Side-chain changes in a minibinder against UPF0342 protein LBA1592

Target, UPF0342 protein LBA1592: MINIYDSANKLAEDLTQTDQYKALADAVKVVQEDAESAALFKKMDELQTKIMQSQQTGQPLSEEDQQAYKDLNDQVQNNKQIVSLLQTEQSLYELLNDIQKTYSKPINDLYEDLRK

Starting minibinder, 67 residues: SIEEEIMEELSPKIAKAREAIAEAEAAYEASGGDPKIAARIDELRSILAILLLSFRQAYMIYEYYNQ

Here is the predicted structure of the unmutated complex.
């Protein structure tokens, strides 16, 4: 009898063995070990969370947060550790999207004749 | 959609920016450090940073709506 959660746990284990996951793990460690980069990551993550919340609520960002986000681009451009982390995030996301497409296909196939 | 923006617009632009930077870095070295090429590299790195931040922002929004 197939247990779907065993398959999900196996996928999670296999994910940690991919080059994309390992590259992100290394980039995260490098950022954690550099105080300046760790502070910049925290600022980036906090500002991007505020932007997501602003879009959800329709509440505009404060002028202070808008200026902080404009300044963030220059700070990120000049931090090789953060740029590397962002590049590894992008590569992992593309892998996750491919995986999602793969497991979604049999579900989408169920609707094929109904959606003609 | 957010997925289409990420996969059809942001990812290809990031790849192109990375390629352009690699080409400019090679030209900078071959030129013996031409400051006009250095300025172009700085401009391309600014574009890449904007694209990478935009990618991360779009992915955070995508994750929120798919929880």
């Amino acid at each position: 009898m197939i247990n779907i959660y065993d398959s999900a746990n196996k996928l999670a284990e296999d994910l940690t063995q991919t080059d994309q996951y390992k590259a992100l793990a290394d980039a995260v460690k490098v950022v954690q070990e550099d105080a300046e980069s760790a502070a910049l990551f925290k600022k980036m993550d906090e500002l991007q969370t505020k932007i997501m919340q602003s879009q959800q609520t329709g509440q505009p960002l404060s002028e202070e947060d808008q200026q902080a986000y404009k300044d963030l681009n220059d700070q990120v451009q000049n931090n090789k550790q953060i740029v590397s982390l962002l590049q590894t995030e992008q590569s992992l996301y593309e892998l996750l999207n491919d995986i999602q497409k793969t497991y979604s296909k049999p579900i989408n196939d169920l609707y094929e004749d109904l959606r003609k | 959609s957010i997925e289409e923006e990420i996969m059809e617009e942001l990812s290809p632009k990031i790849a192109k920016a990375r390629e352009a930077i690699a080409e400019a870095e090679a030209a900078y070295e071959a030129s013996g450090g031409d400051p006009k090429i250095a300025a172009r590299i700085d401009e391309l790195r600014s574009i890449l940073a904007i694209l990478l931040l935009s990618f991360r922002q779009a992915y955070m929004i995508y994750e929120y709506y798919n929880q």

The site lay on the target's helices. Its center combined the hydrophobic F41, M44 and L86 with the polar Q48 and two acids, D45 and E89. The binder's second helix covered this area with L53 and R56, and also reached target N73, V76 and Q77 in one direction and target M52 and Q56 in the other. The first helix ran along a mostly polar stretch of the target that included Q90, E94 and N97.

All structures and outcomes here were computed, with a structure prediction model's rating of the interface standing in for an assay. Every change was made in the binder, and each mutant was compared with its parent, the best design up to that point.

1. R56N with Y64L was expected to reduce affinity sharply. In the parent, R56 lay against target F41, M44, Q48 and L86 and formed salt bridges with D45 and E89, while binder Y64 met target M52 and Q56. Asparagine is short and neutral, and leucine cannot make the tyrosine's hydrogen bond to target Q56. The mutant could not be placed reliably on the target, so its contacts were unknown.

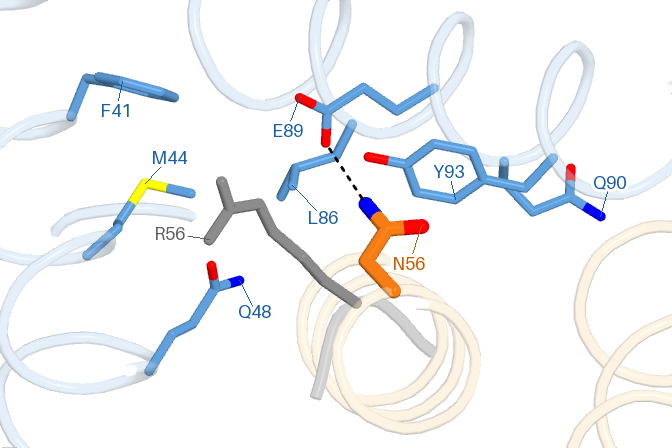
Binder change R56N beside target F41, M44, Q48, L86 and E89, with the old side chain in gray, the new one in orange and target residues in blue. The close-ups each come from a single predicted structure, whose polar contacts are dashed; only those that persist from model to model count as bonds in the text.

2. For A49G with R56E, the predicted effect was strongly negative. Again there was no trustworthy model of the complex. Glutamate would put a negative charge near target D45 and E89, a likely source of repulsion. Glycine removed the methyl group that had rested on target Q77 and tends to destabilize helices, so both changes may have contributed.

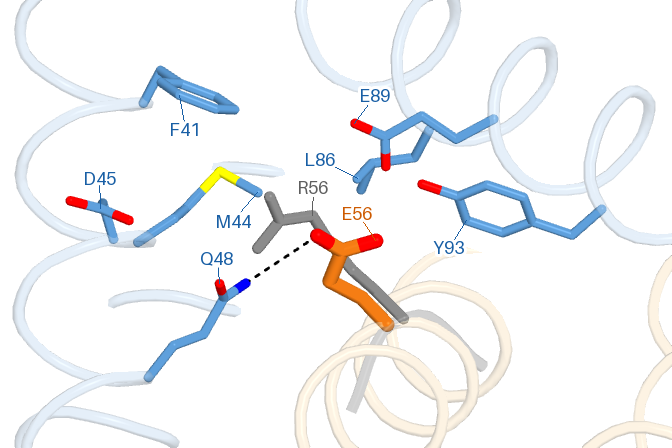
Binder change R56E among target F41, M44, D45, L86 and E89.

3. The mutant carrying I14F and I61L was expected to be a much weaker binder. Binder position 14 still touched target Q90, position 61 still touched target M52, and binder M7 gained a contact with target Y93. These contacts did not explain so large a drop.

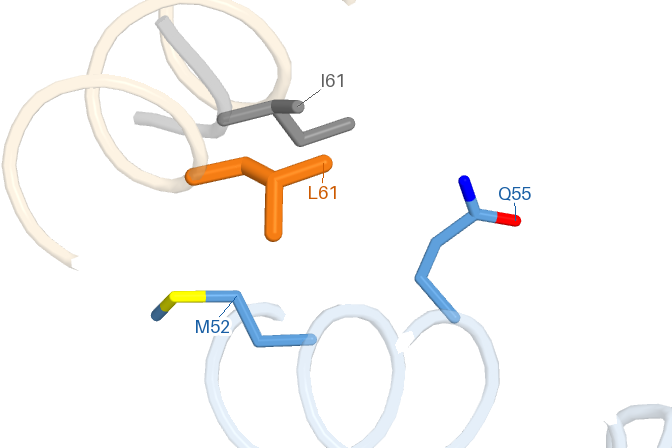
Binder change I61L next to target M52 and Q55.

4. S46N with R56H was expected to reduce affinity. Histidine stayed against target F41, M44 and L86 and hydrogen-bonded to E89, but both salt bridges disappeared, as did the hydrogen bonds from binder positions 53, 56 and 57 to target Q48. Binder N46 made fuller contact with target Q77 than serine had. A shorter, mostly neutral ring seemed able to supply much of arginine's packing but little of its polar network.

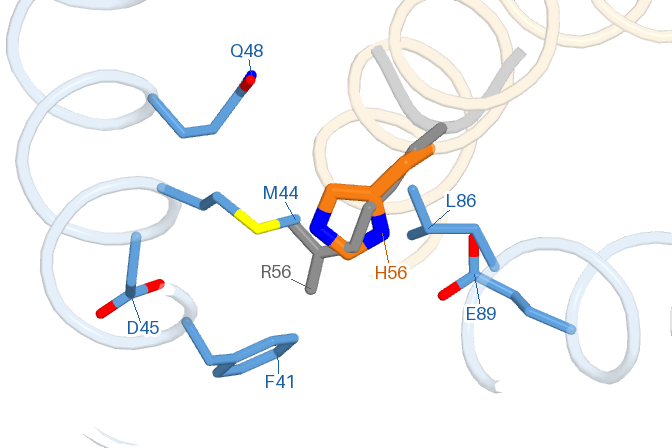
Binder change R56H with target F41, M44, D45, Q48, L86 and E89.

5. S46A with Y64I left predicted affinity about the same. Alanine, like serine, only grazed target Q77. Isoleucine kept the contact with target M52 and gave up the packing and hydrogen bond with Q56, while binder S11 gained a hydrogen bond to target Q90. The tyrosine's bond therefore looked dispensable in this setting. The parent was retained.

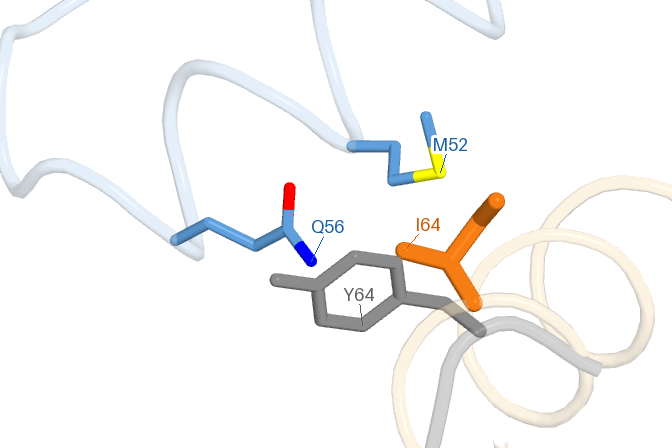
Binder change Y64I beside target M52 and Q56.

6. R56Y, made alone, had a large negative predicted effect. Of the arginine's target partners, tyrosine kept only M44 and L86, with no salt bridges. The neighbors shifted too: binder L53 lost target M44, and both L53 and Q57 lost their hydrogen bonds to target Q48. A rigid, uncharged ring was apparently a poor substitute for a flexible chain with a cationic tip.

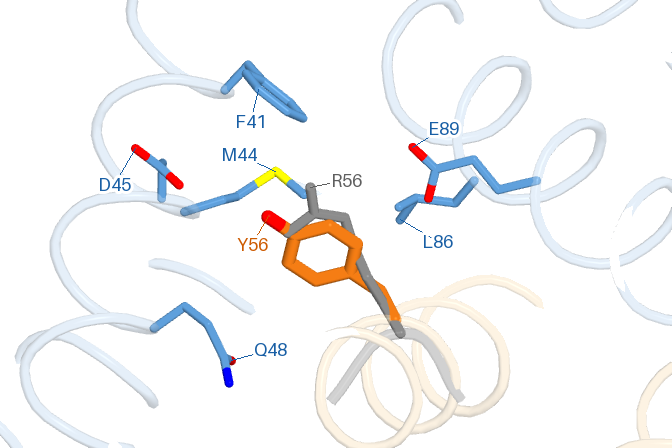
Binder change R56Y among target M44, D45, Q48, L86 and E89.

7. Combining L52V and M60Q gave what was expected to be a weaker binder. Valine still reached target L86 and Q87. Methionine had packed against target Q48 and T49, whereas glutamine only skimmed that surface, and binder L53 lost its contact with target V76. Looser packing was a plausible cause, though valine's lower preference for helices could also have mattered.

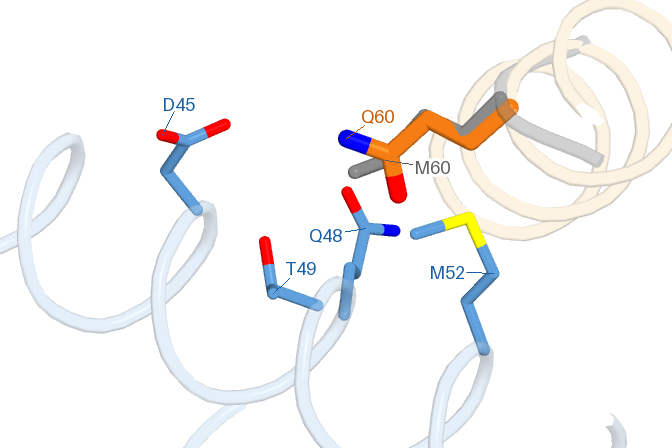
Binder change M60Q near target D45, Q48, T49 and M52.

8. The predicted effect of L48S was neutral. The binder's leucine had only brushed target V83 and Q87, and serine made no consistent contact. This position at the rim probably had little to lose, and the change was not carried forward.

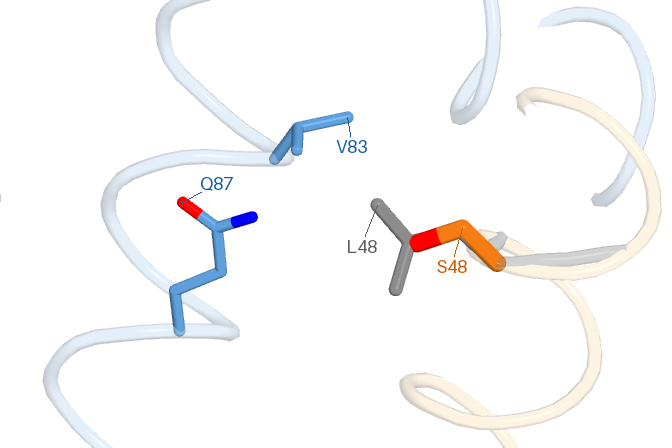
Binder change L48S with target V83 and Q87.

9. M7R with M60K was expected to bind about as well as the parent, which stayed in place. Arginine lost the contacts that binder M7 had made with target E94 and N97. Lysine at binder position 60 kept the packing against target Q48 and traded the T49 contact for a salt bridge with D45. A gain may have offset a loss, or both changes may have mattered little.

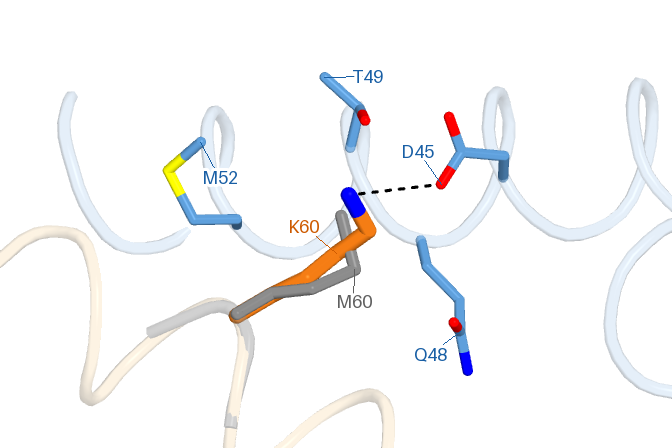
Binder change M60K beside target D45, Q48, T49 and M52.

10. L53Y was expected to reduce affinity. Tyrosine kept target M44, N73 and V76 and added Y69 and L72, but lost L86 and the backbone hydrogen bond to Q48. Binder R56 also lost its packing with target M44, its salt bridge with D45 and its hydrogen bond to Q48. The larger ring seemed to win new contacts at the arginine's expense.

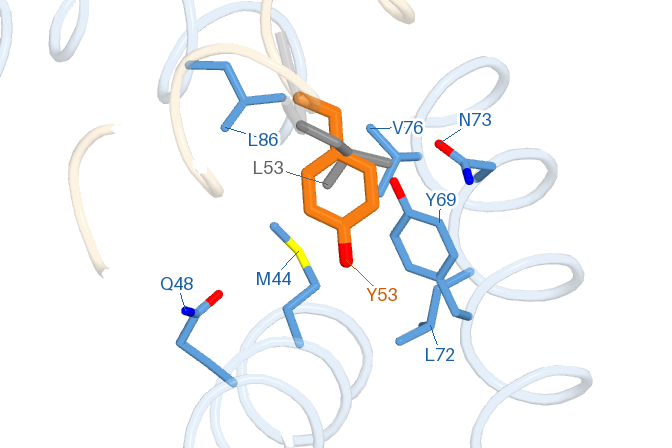
Binder change L53Y among target M44, Y69, L72, N73, V76 and L86.

11. For M60G, the predicted effect was negative. Without a side chain, the position lost target Q48 and T49 and kept only a glancing contact with M52, and binder R56 came away from target F41. Together with the glutamine and lysine mutants, this suggested that firm contact with target Q48 mattered here, although glycine may also have loosened the helix.

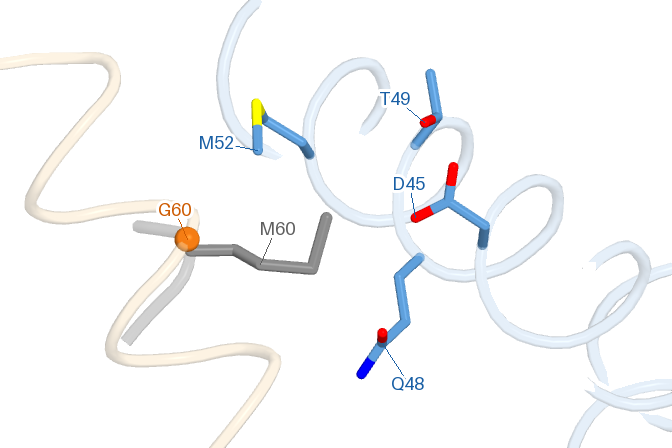
Binder change M60G near target Q48, T49 and M52.

12. E4Q was expected to enhance affinity. Glutamate had made no lasting contact, whereas glutamine hydrogen-bonded to target Q100, and binder E8, one turn along, formed a salt bridge with target K101. An amide can donate as well as accept hydrogen bonds, which may have helped seat this end of the first helix. This mutant became the parent.

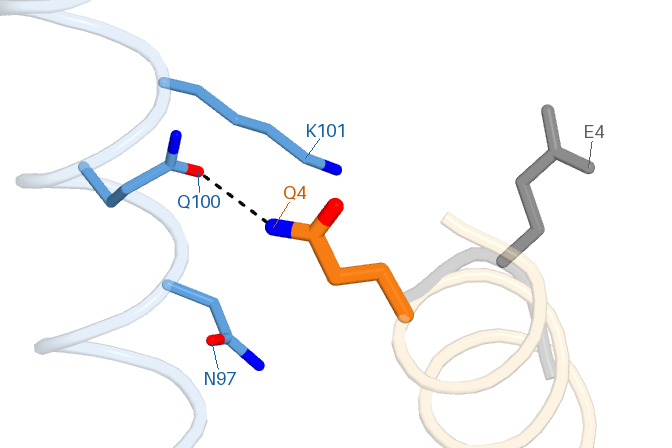
Binder change E4Q with target N97, Q100 and K101, the old binder overlaid on the new pose.

13. With L53P and R56F added, the design was expected to be a far weaker binder. No reliable bound arrangement emerged. In the parent, L53 had contacted target M44, N73 and V76, and R56 had bridged target D45 and E89. Proline tends to break a helix and phenylalanine cannot pair with acids, so either could have disrupted the center of the interface.

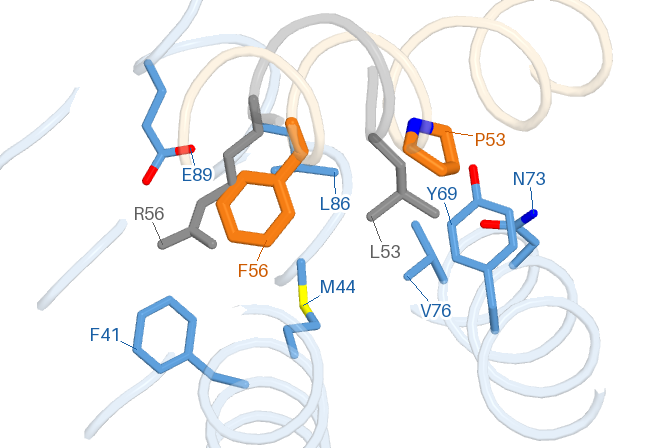
Binder changes R56F and L53P among target F41, M44, N73, V76, L86 and E89.

14. R56I had a negative predicted effect. Isoleucine lay against target E89 and Y93 but made no salt bridges and no longer reached F41, M44, Q48 or L86. As with tyrosine, hydrophobic bulk did not appear to replace arginine's combination of reach and charge.

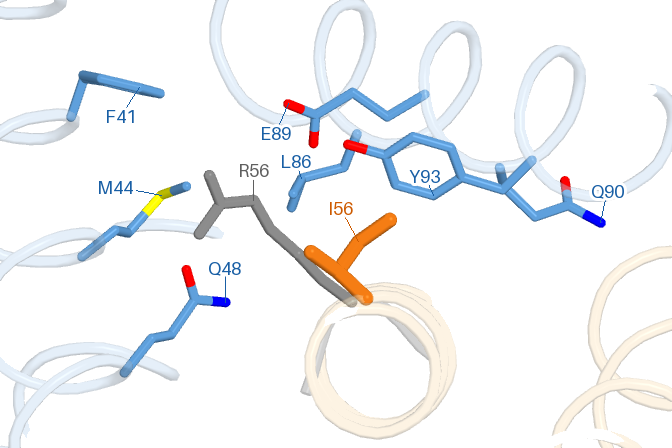
Binder change R56I with target F41, M44, L86, E89 and Y93.

15. M7H with L53A was expected to reduce affinity. Histidine hydrogen-bonded to target N97, which methionine had scarcely touched in this parent. Alanine kept the backbone hydrogen bond to target Q48 but lost M44, N73 and V76. The links from binder Q4 and E8 to target Q100 and K101 also vanished, so the cost could have come from either helix.

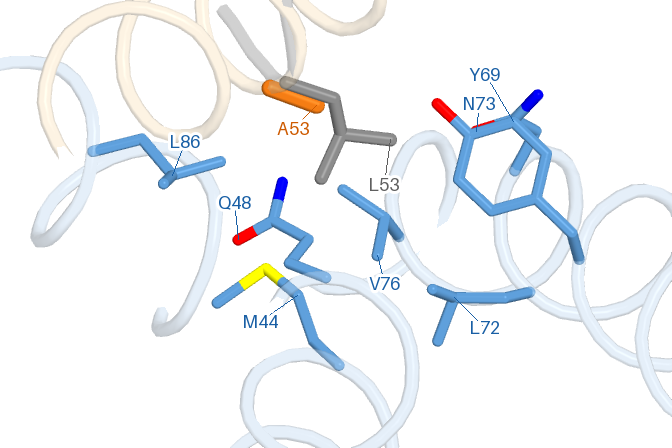
Binder change L53A among target M44, Q48, N73 and V76.

16. For R18E with R45K, the predicted effect was positive. Glutamate hydrogen-bonded to target Q87, where arginine had simply packed, and binder Q4 and E8 both gained hydrogen bonds to target N97. Lysine, like the arginine before it, touched target Q77 only lightly. The new bonds pointed to a better-seated first helix, but neither change was tested alone. Both joined E4Q in the parent.

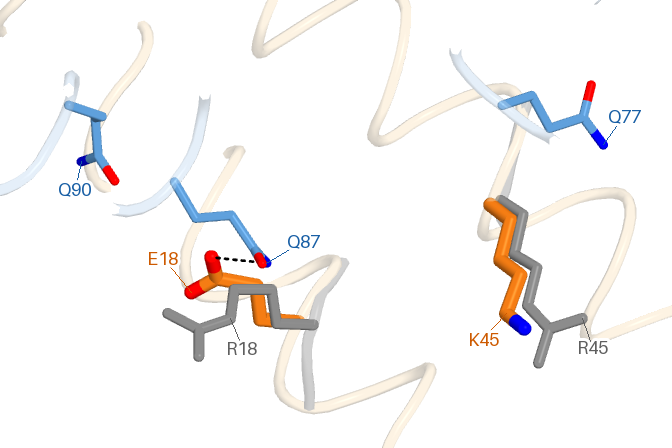
Binder changes R18E and R45K with target Q77, Q87 and Q90.

17. The I14M mutant was expected to be a weaker binder. Methionine met target Q90 just as isoleucine had, and binder L53 gained target L72, so the contacts offered no clear reason. Since the mutant containing I14F had also fallen, isoleucine's compact, branched shape may have suited this spot or the binder's own fold.

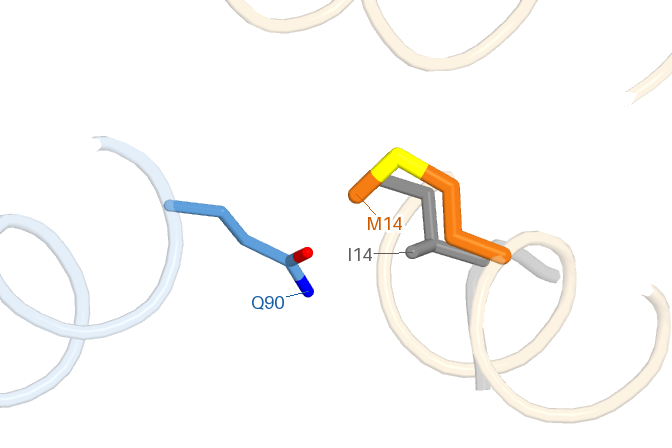
Binder change I14M beside target Q90.

18. I50F with Y59I was expected to enhance affinity. Binder position 50 went from a marginal contact with target N73 to a backbone hydrogen bond with it. Binder S46 also bonded to target N73, and binder A49 reached target V76. Isoleucine at 59 kept target Y93 and added E89, although binder F55 lost target Y93 and binder E8 lost its bond to target N97. The second helix may have settled more snugly, with the credit belonging to the pair. Both changes were carried forward.

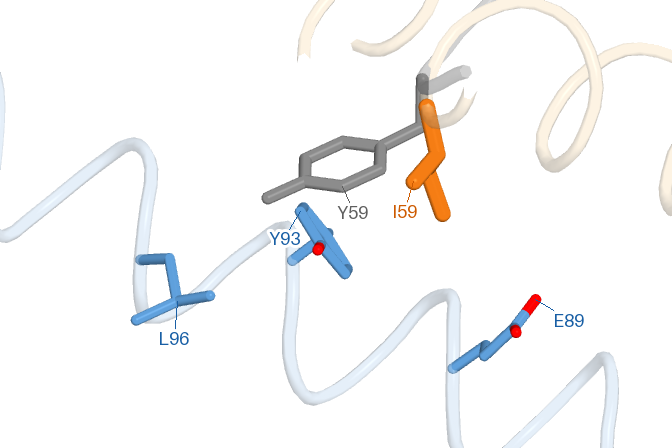
Binder change Y59I with target E89, Y93 and L96.

19. E63I made no appreciable difference to predicted affinity. Glutamate had both packed against and hydrogen-bonded to target Y93. Isoleucine kept just the packing, and binder Y65 picked up target Q56. That hydrogen bond seemed to be minor or easily compensated, and the parent was kept.

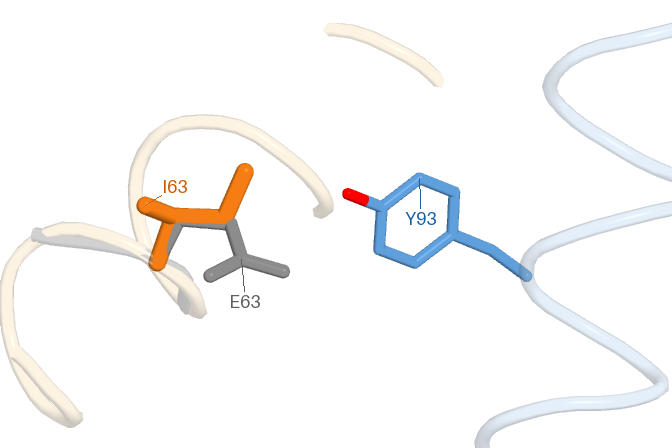
Binder change E63I beside target Y93.

The best design was mutant 18, which carried E4Q, R18E, R45K, I50F and Y59I. It was expected to be a much stronger binder than the starting design, and its interface was modelled with confidence.

Final sequence: SIEQEIMEELSPKIAKAEEAIAEAEAAYEASGGDPKIAARIDELKSILAFLLLSFRQAIMIYEYYNQ

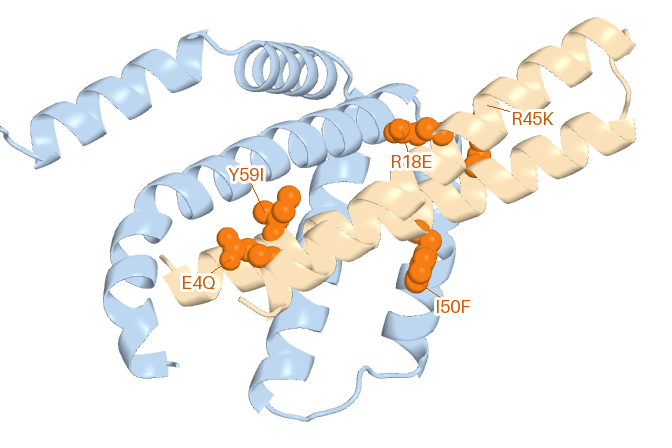
The whole final complex, with the target in pale blue, the binder in pale orange and the side chains that differ from the start as orange spheres.

Above all, the predictions favored arginine at binder position 56, where it could lie along target F41, M44 and L86, hydrogen-bond to Q48 and pair with both D45 and E89. Beside it they favored a medium-sized aliphatic residue, leucine, at 53, against target M44, N73 and V76. Position 60 did best with a long side chain resting on target Q48, either methionine or, in one double mutant, lysine. Isoleucine was preferred at 14, opposite target Q90.

Around that core, the predictions favored polar partners along the first helix: Q4 for target N97 and Q100, E8 for target K101, and E18, introduced with K45, for target Q87. On the second helix they favored F50 and I59 together, facing target N73 and Y93 respectively. Binder positions 46, 48, 63 and 64 each tolerated a substitution. The things to avoid were neutral or acidic replacements for R56, a much larger or smaller residue at 53, and glycine or proline within the second helix, since every mutant with one of these was predicted to bind more weakly.